# Nanobody design against a Novosphingobium DUF1488 protein

The starting design is a nanobody set against helices and an adjoining loop of its target, a DUF1488 family protein from an unclassified Novosphingobium.

Target sequence: MKVRILGPGEYDRHEEEVRFFATVGRTQTSVTVTAHALFIVSQAMGFSTSDPLVAYAAGGKLLELVVASLIEENVEIQPTYMVTYRDVLRFTGVEPSLPHVPKPWKPL

Starting nanobody: QVQLQESGGGLVQPGGSLRLSCAASGTFFGFISAGWYRQAPGKERELVASIFLGGGTIYAESVEGRFTISRDNVKNTLYLQMNSLKPEDTAMYYCRDNITQSWGQGTQVTVSS

In silico complex, binder last:
Amino acid sequence: MKVRILGPGEYDRHEEEVRFFATVGRTQTSVTVTAHALFIVSQAMGFSTSDPLVAYAAGGKLLELVVASLIEENVEIQPTYMVTYRDVLRFTGVEPSLPHVPKPWKPL
Amino acid sequence: QVQLQESGGGLVQPGGSLRLSCAASGTFFGFISAGWYRQAPGKERELVASIFLGGGTIYAESVEGRFTISRDNVKNTLYLQMNSLKPEDTAMYYCRDNITQSWGQGTQVTVSS
């Protein structure tokens, strides 16, 4: 299943999430990814950042794979999806290993 | 503690092929999430290819269609098959295990007439 992420994403400071749209064929869905999930994305891609939008932009190809795995869990494409750190951990096997760094990250 | 060692680099003509290997030693649970990176002189290290637990792969745009990442966890080895090599592929190539965040020492690939 091929997923394409659209646009630069929109950061919600209060929820500490990035919201974006993704397409699967002709169908569009709304996706939210937590800042904590984006931190794991950055670690799995071999870079480090405390800025969720930087992680979102640089980690987009991995994020597409994770979103595709979530969509494949259901028979029908849902109107919204949420990507948590557990989803990224389950897909990559990468746990957070830098205890010193990002302060604004929230657990799910 | 894990140690990673790359091999298979060398001098090759444009259009040639090489296969890089990364062997793990020490306490290691297999290449679950891992990648290949490269650094040319005067440039920053860049991602070349990654492979993840779910089997998905990512490639840098400049190598897509020419390079293939794979793993053999019976042999605890990560591979990078490089075909249709170009002079701009000249770099030191490093493997990284994303789980332990360990890096190898690097193997030189030189593509030149």
């Amino acid at each position: 299943m091929k997923v394409r992420i659209l646009g630069p994403g929109e950061y919600d400071r209060h929820e500490e999430e990035v919201r974006f749209f993704a397409t699967v064929g002709r169908t569009q869905t709304s996706v939210t990814v937590t800042a904590h999930a984006l931190f794991i994305v950055s670690q799995a891609m071999g870079f480090s950042t405390s800025d969720p939008l930087v992680a979102y932009a640089a980690g987009g190809k991995l994020l597409e794979l994770v979103v595709a795995s979530l969509i494949e869990e259901n028979v029908e494409i849902q109107p919204t999806y949420m990507v948590t750190y557990r989803d990224v951990l389950r897909f990559t096997g990468v746990e957070p290993s830098l205890p010193h760094v990002p302060k604004p990250w929230k657990p799910l | 503690q894990v140690q990673l060692q790359e091999s298979g680099g060398g001098l090759v003509q444009p259009g040639g092929s090489l296969r890089l290997s990364c062997a793990a030693s020490g306490t290691f649970f297999g290449f679950i999430s891992a990648g290949w990176y490269r650094q040319a002189p005067g440039k920053e290290r860049e991602l070349v290819a990654s492979i993840f637990l779910g089997g998905g792969t990512i490639y840098a745009e400049s190598v897509e269609g020419r390079f293939t990442i794979s793993r053999d966890n019976v042999k605890n080895t990560l591979y990078l098959q490089m075909n249709s090599l170009k002079p701009e592929d000249t770099a030191m190539y490093y493997c990284r295990d994303n789980i332990t965040q360990s890096w190898g020492q690097g193997t030189q690939v030189t593509v030149s007439s």

Numbering is sequential along each chain, not by antibody convention. In CDR2, F52 and I58 cover a largely hydrophobic target patch around M45, L62, L65 and F91, while the backbones of L53 and G54 pair with that of target F91. CDR3 reaches target Q43, A44 and the loop from G93 to S97. Binder S33 and Y37 hydrogen bond to the target backbone at T92 and M45, respectively. Every structure here, like every gain or loss, is a computational estimate rather than a measurement.

1. N98A removes a CDR3 amide that hydrogen bonds to the backbone of target A44. The variant is predicted to bind far more weakly than the start and has no reliable pose, suggesting that the bond matters in this setting.

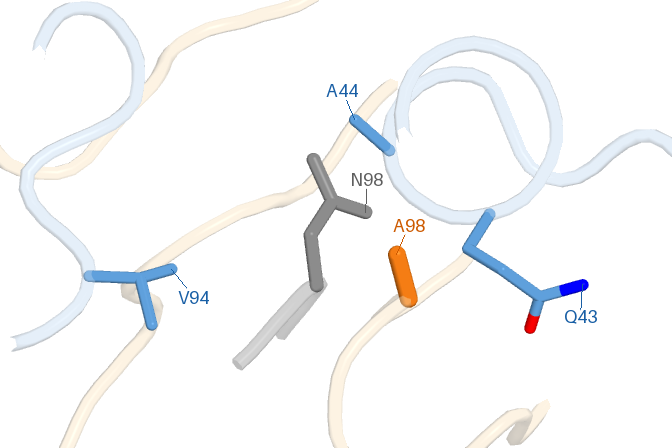
N98A near target Q43, A44 and V94, with the old side chain gray, the new orange and the target blue. Dashes in these pictures mark polar contacts in a single prediction; a bond that most other predictions lack is treated as absent in the text.

2. G56Y+I58W puts two aromatics into CDR2, where G56 grazes target L65 and F91, and I58 rests on target M45, K61, L62 and L65. The pair comes out far behind in the prediction. No convincing complex forms, perhaps because the rings lack room.

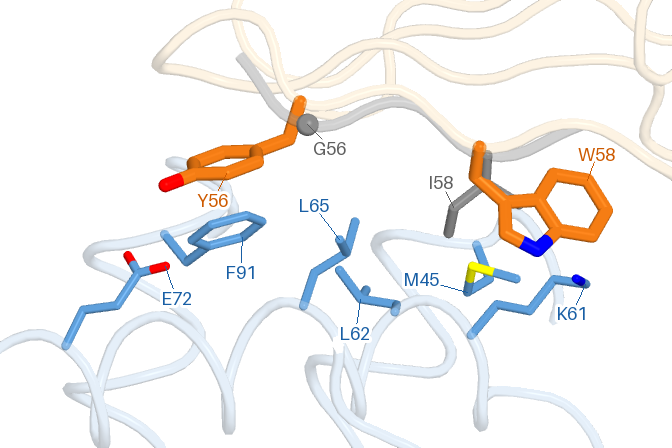
G56Y+I58W on the earlier pose, near target M45, L62, L65 and F91.

3. I32L+F52L+T57S alters two light contacts, I32 with target T92 and T57 with target L65, and replaces the ring lying against target L62, L65, F91 and T92. It underperforms badly in silico, with no settled pose. Lost aromatic packing is a plausible cause, though not isolated.

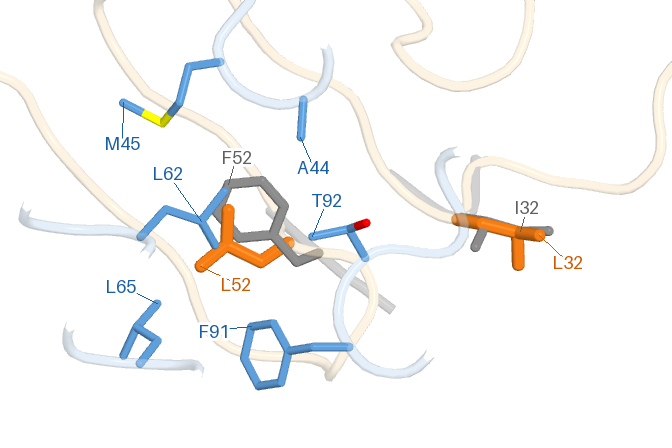
I32L and F52L on the earlier pose, near target L62, L65, F91 and T92.

4. I99L+Q101G changes CDR3 where I99 lies against target G93 and V94, and Q101 hydrogen bonds to target S97. This is computed to be unfavorable, and the placement is uncertain. Glycine gives up the side-chain bond and may loosen the loop.

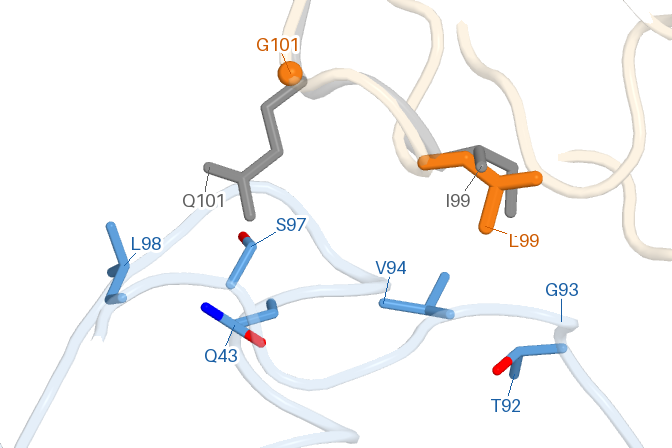
I99L+Q101G on the earlier pose, near target G93, V94 and S97.

5. S33T+I58Q+Y59D affects the CDR1 serine bonded to target T92, the isoleucine on the hydrophobic patch and a tyrosine brushing target K61. Predicted binding is much weaker, without a dependable pose. Polar groups probably make poor cover for the target's leucines.

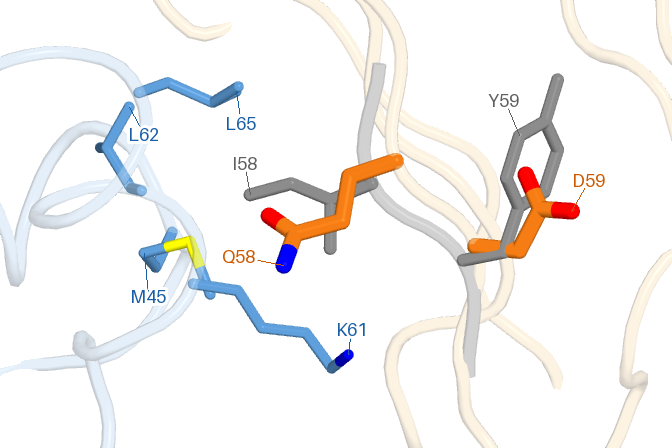
I58Q and Y59D on the earlier pose, near target M45, K61, L62 and L65.

6. G56S+R96K+I99V changes the glycine beside target L65, the CDR3 arginine bonded to the backbone of target Q43, and the isoleucine on target G93 and V94. The set is computed to be strongly unfavorable and cannot be placed reliably. Lysine keeps the charge but may not reproduce arginine's hydrogen bonding geometry, although either accompanying change could contribute.

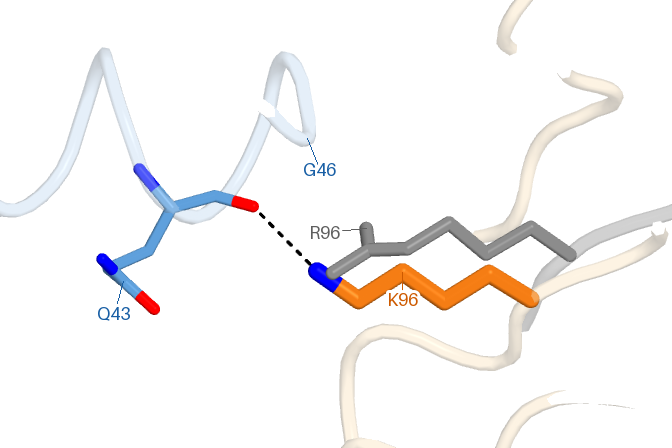
R96K beside target Q43 and G46.

7. L53F+R96L enlarges a CDR2 side chain resting on target T92 and replaces the arginine contacting target Q43 and G46. The variant falls far behind in the prediction, its pose unresolved. Leucine's side chain cannot hydrogen bond, which may explain part of the loss.

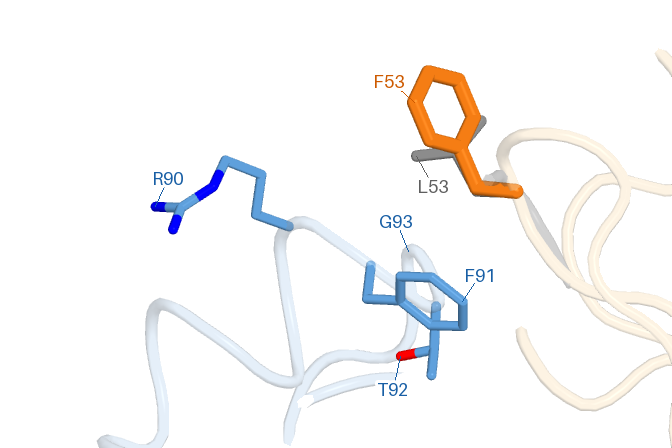
L53F on the earlier pose, near target R90, F91 and T92.

8. S33G+G56D+N98D changes the residues bonded to the target backbone at T92 and A44, along with the glycine near target L65 and F91. It underperforms heavily in silico and finds no clear pose. Two side-chain hydrogen bond donors are gone, and charge beside the hydrophobic patch is probably costly.

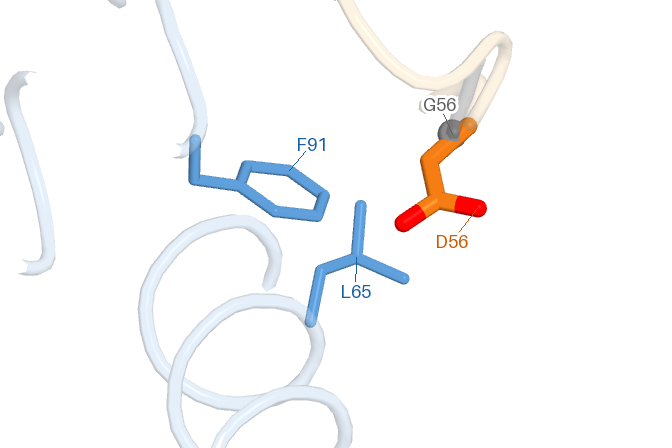
G56D on the earlier pose, near target L65 and F91.

9. I32F+S33R+G54A adds bulk at two CDR1 positions touching target T92 and at the glycine paired with target F91. Binding is predicted to be far weaker, with no trustworthy placement. Arginine may be too large for the serine's space.

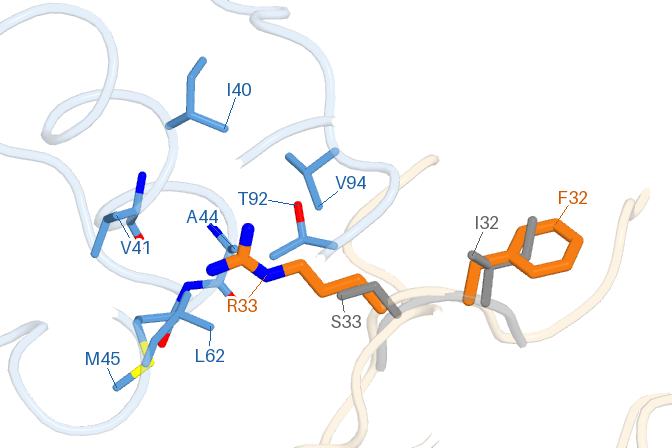
I32F and S33R on the earlier pose, near target A44, M45, T92 and V94.

10. L53D+N98D introduces acids where leucine lies on target T92 and asparagine bonds to target A44. The pair is computed to be highly unfavorable, so the start remains the current lead. No firm pose emerges, possibly because partly burying carboxylates without partners is expensive.

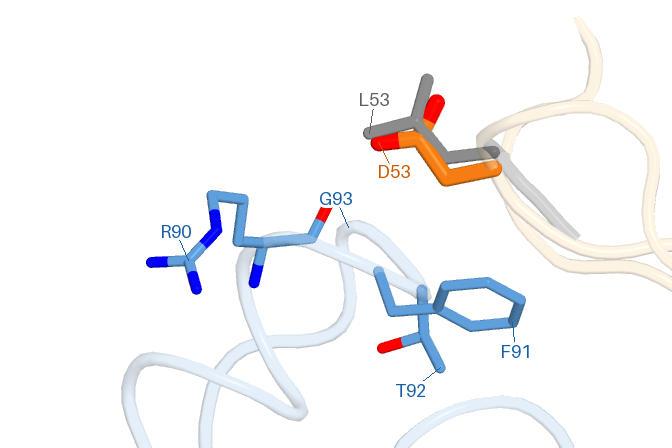
L53D on the earlier pose, near target R90, F91 and T92.

11. L53A+G54M shifts bulk between the two CDR2 residues paired with target F91, trimming the one on target T92. It outperforms the start in silico and becomes the current lead. Both backbone bonds persist, A53 adds one to target T92, and M54 lies against target R90 and F91. Either the added bond or the new packing could account for the gain.

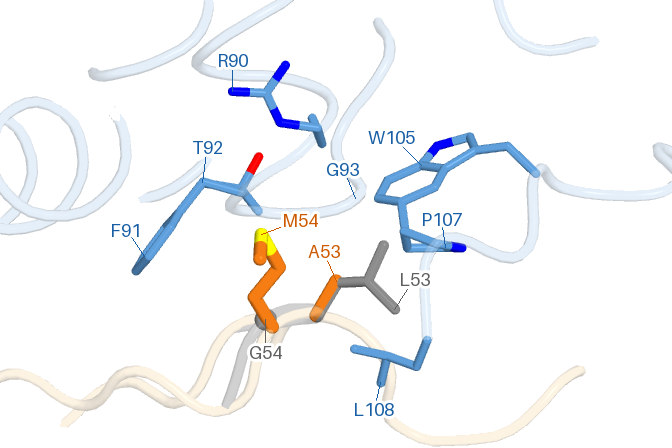
L53A+G54M near target R90, F91 and T92, with the old binder laid onto the new pose.

12. N98A again removes the amide bonded to target A44, now with A53 and M54 present. The variant is predicted to bind far more tightly and is carried forward. A98 makes a simple nonpolar contact with target A44. The reversal from step 1 suggests that the altered CDR2 changes how CDR3 can sit, though the contacts do not show how.

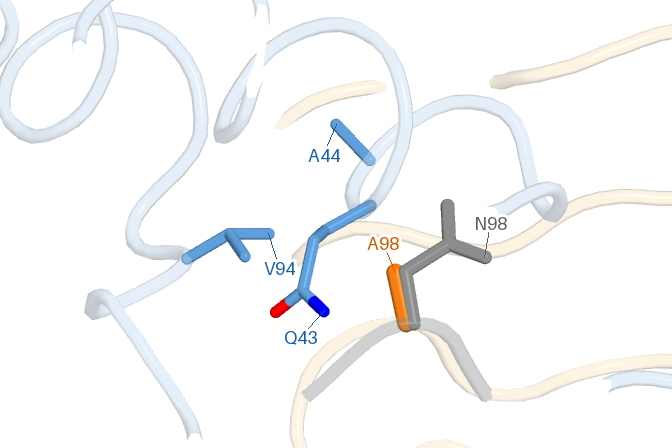
N98A near target Q43, A44 and V94, with the old binder laid onto the new pose.

13. F29S+A53Q replaces a CDR1 ring with no lasting target contact and an alanine that now only rests on target T92. The pair comes out ahead in the prediction and is kept. Q53 retains that packing, hydrogen bonds to the backbone of target R90 and restores backbone pairing with target F91. Since S29 makes no regular contact, glutamine is the likelier contributor, but it is not tested alone.

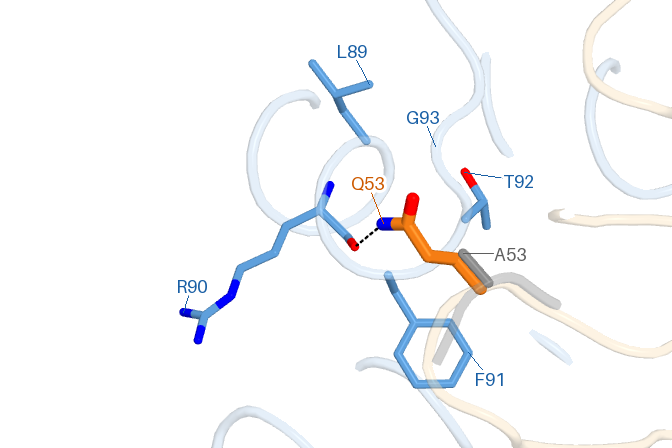
A53Q beside target R90, F91 and T92.

14. F31L+I32R+F52W changes two CDR1 residues, of which only I32 skims the target at T92, and the ring on target L62, L65, F91 and T92. The set is computed to be favorable and becomes the current lead. W52 keeps those partners and also reaches target A44 and M45, while L31 and R32 make no consistent contact. Binder I99 gains packing and a backbone bond with target E95, and Q101 bonds to target Q43. In exchange, Q53 and M54 lose their backbone bonds to target F91, and R96 leaves target G46. The broader indole may fill the patch better and reseat the loops, though the three changes cannot be separated.

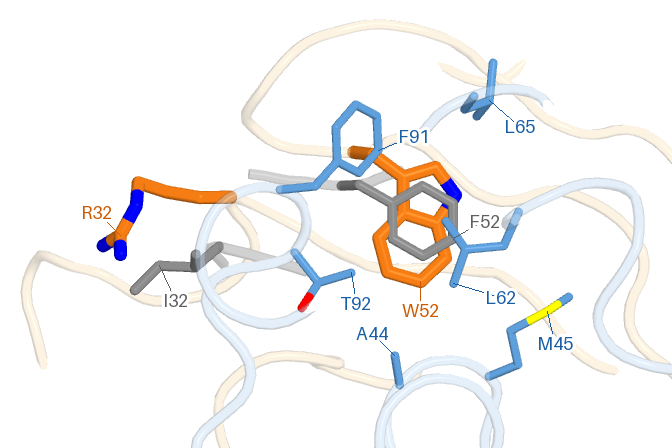
F52W and I32R with target A44, M45, L62, L65, F91 and T92.

15. W52L+T100Y replaces the indole spanning the hydrophobic patch and a CDR3 threonine grazing target E95. It greatly underperforms the current lead in silico, with no reliable pose. As in step 3, leucine may be too small at position 52, but again it has company.

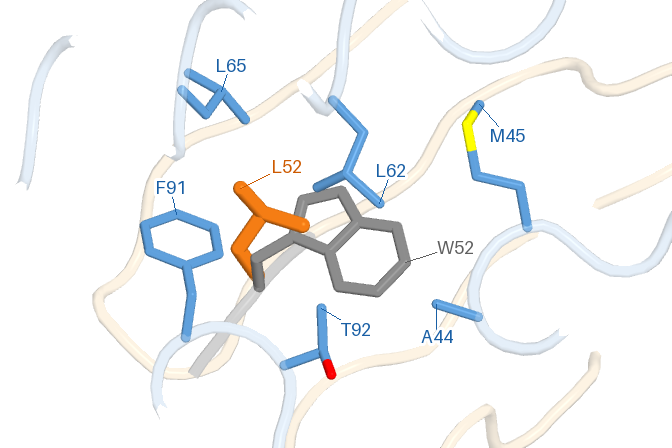
W52L on the earlier pose, near target M45, L62, L65 and F91.

16. M54L+Y59D changes the methionine on target R90 and F91 and the tyrosine whose backbone now bonds to target K61. The variant is predicted to bind much more weakly, and its placement is uncertain. Branched leucine may fit less well than flexible methionine, or aspartate, also present in step 5, may unsettle CDR2.

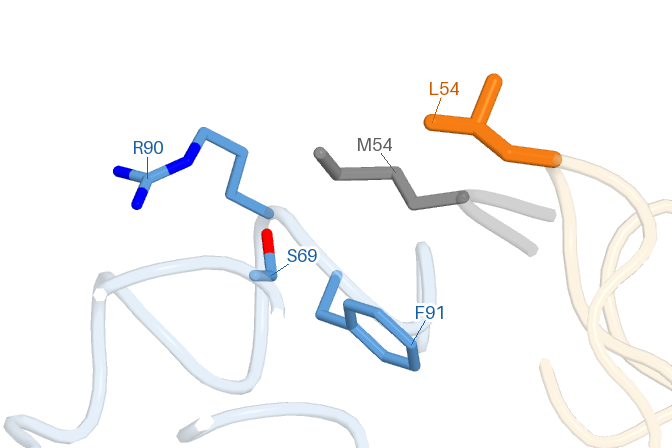
M54L on the earlier pose, near target S69, R90 and F91.

17. Q101E turns an amide into an acid at a CDR3 position that touches target V94 and hydrogen bonds to target Q43 and the E95 backbone. This single change comes out far behind in the prediction, leaving no convincing complex. Glutamate has nearly the same shape, so the likely causes are the lost hydrogen bond donor and negative charge near target E95.

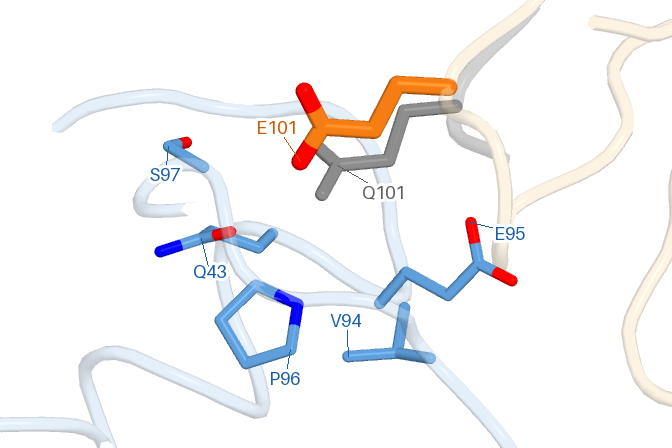
Q101E on the earlier pose, near target Q43, V94 and E95.

The best design is the one from step 14, carrying F29S+F31L+I32R+F52W+L53Q+G54M+N98A. It is predicted to bind far more tightly than the start, and its interface is modelled with confidence.

Final nanobody: QVQLQESGGGLVQPGGSLRLSCAASGTFSGLRSAGWYRQAPGKERELVASIWQMGGTIYAESVEGRFTISRDNVKNTLYLQMNSLKPEDTAMYYCRDAITQSWGQGTQVTVSS

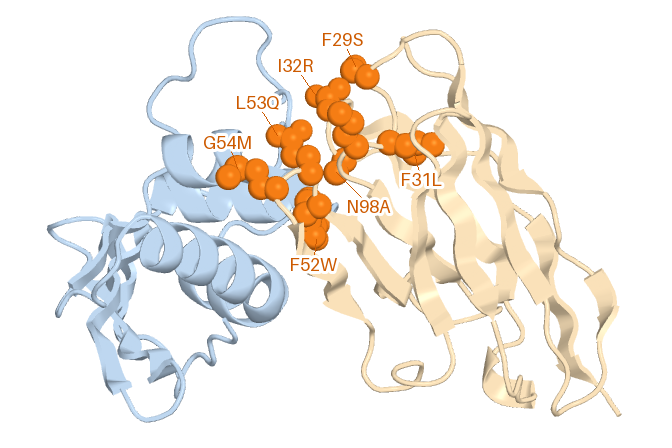
The final complex, with the target pale blue, the binder pale orange and side chains that differ from the start as orange spheres.

The predictions favor a hydrophobic centre ringed by hydrogen bonds, mostly to the target's backbone. The centre takes a large aromatic at binder position 52, isoleucine at 58 over target L62 and L65, and methionine at 54 against target R90 and F91. Around it, binder S33, Y37, Q53 and R96 bond to target T92, M45, R90 and Q43/A44, respectively, while binder I99 and a neutral amide at 101 hold the loop around target E95. Alanine at 98 is favored only after CDR2 has changed, so a rejected change can merit another try in a new setting. The clearest thing to avoid is glutamate at 101. Leucine at 52, replacements for S33, I58 or R96, and aspartates around the interface are also disfavored, although that evidence comes only from combined changes.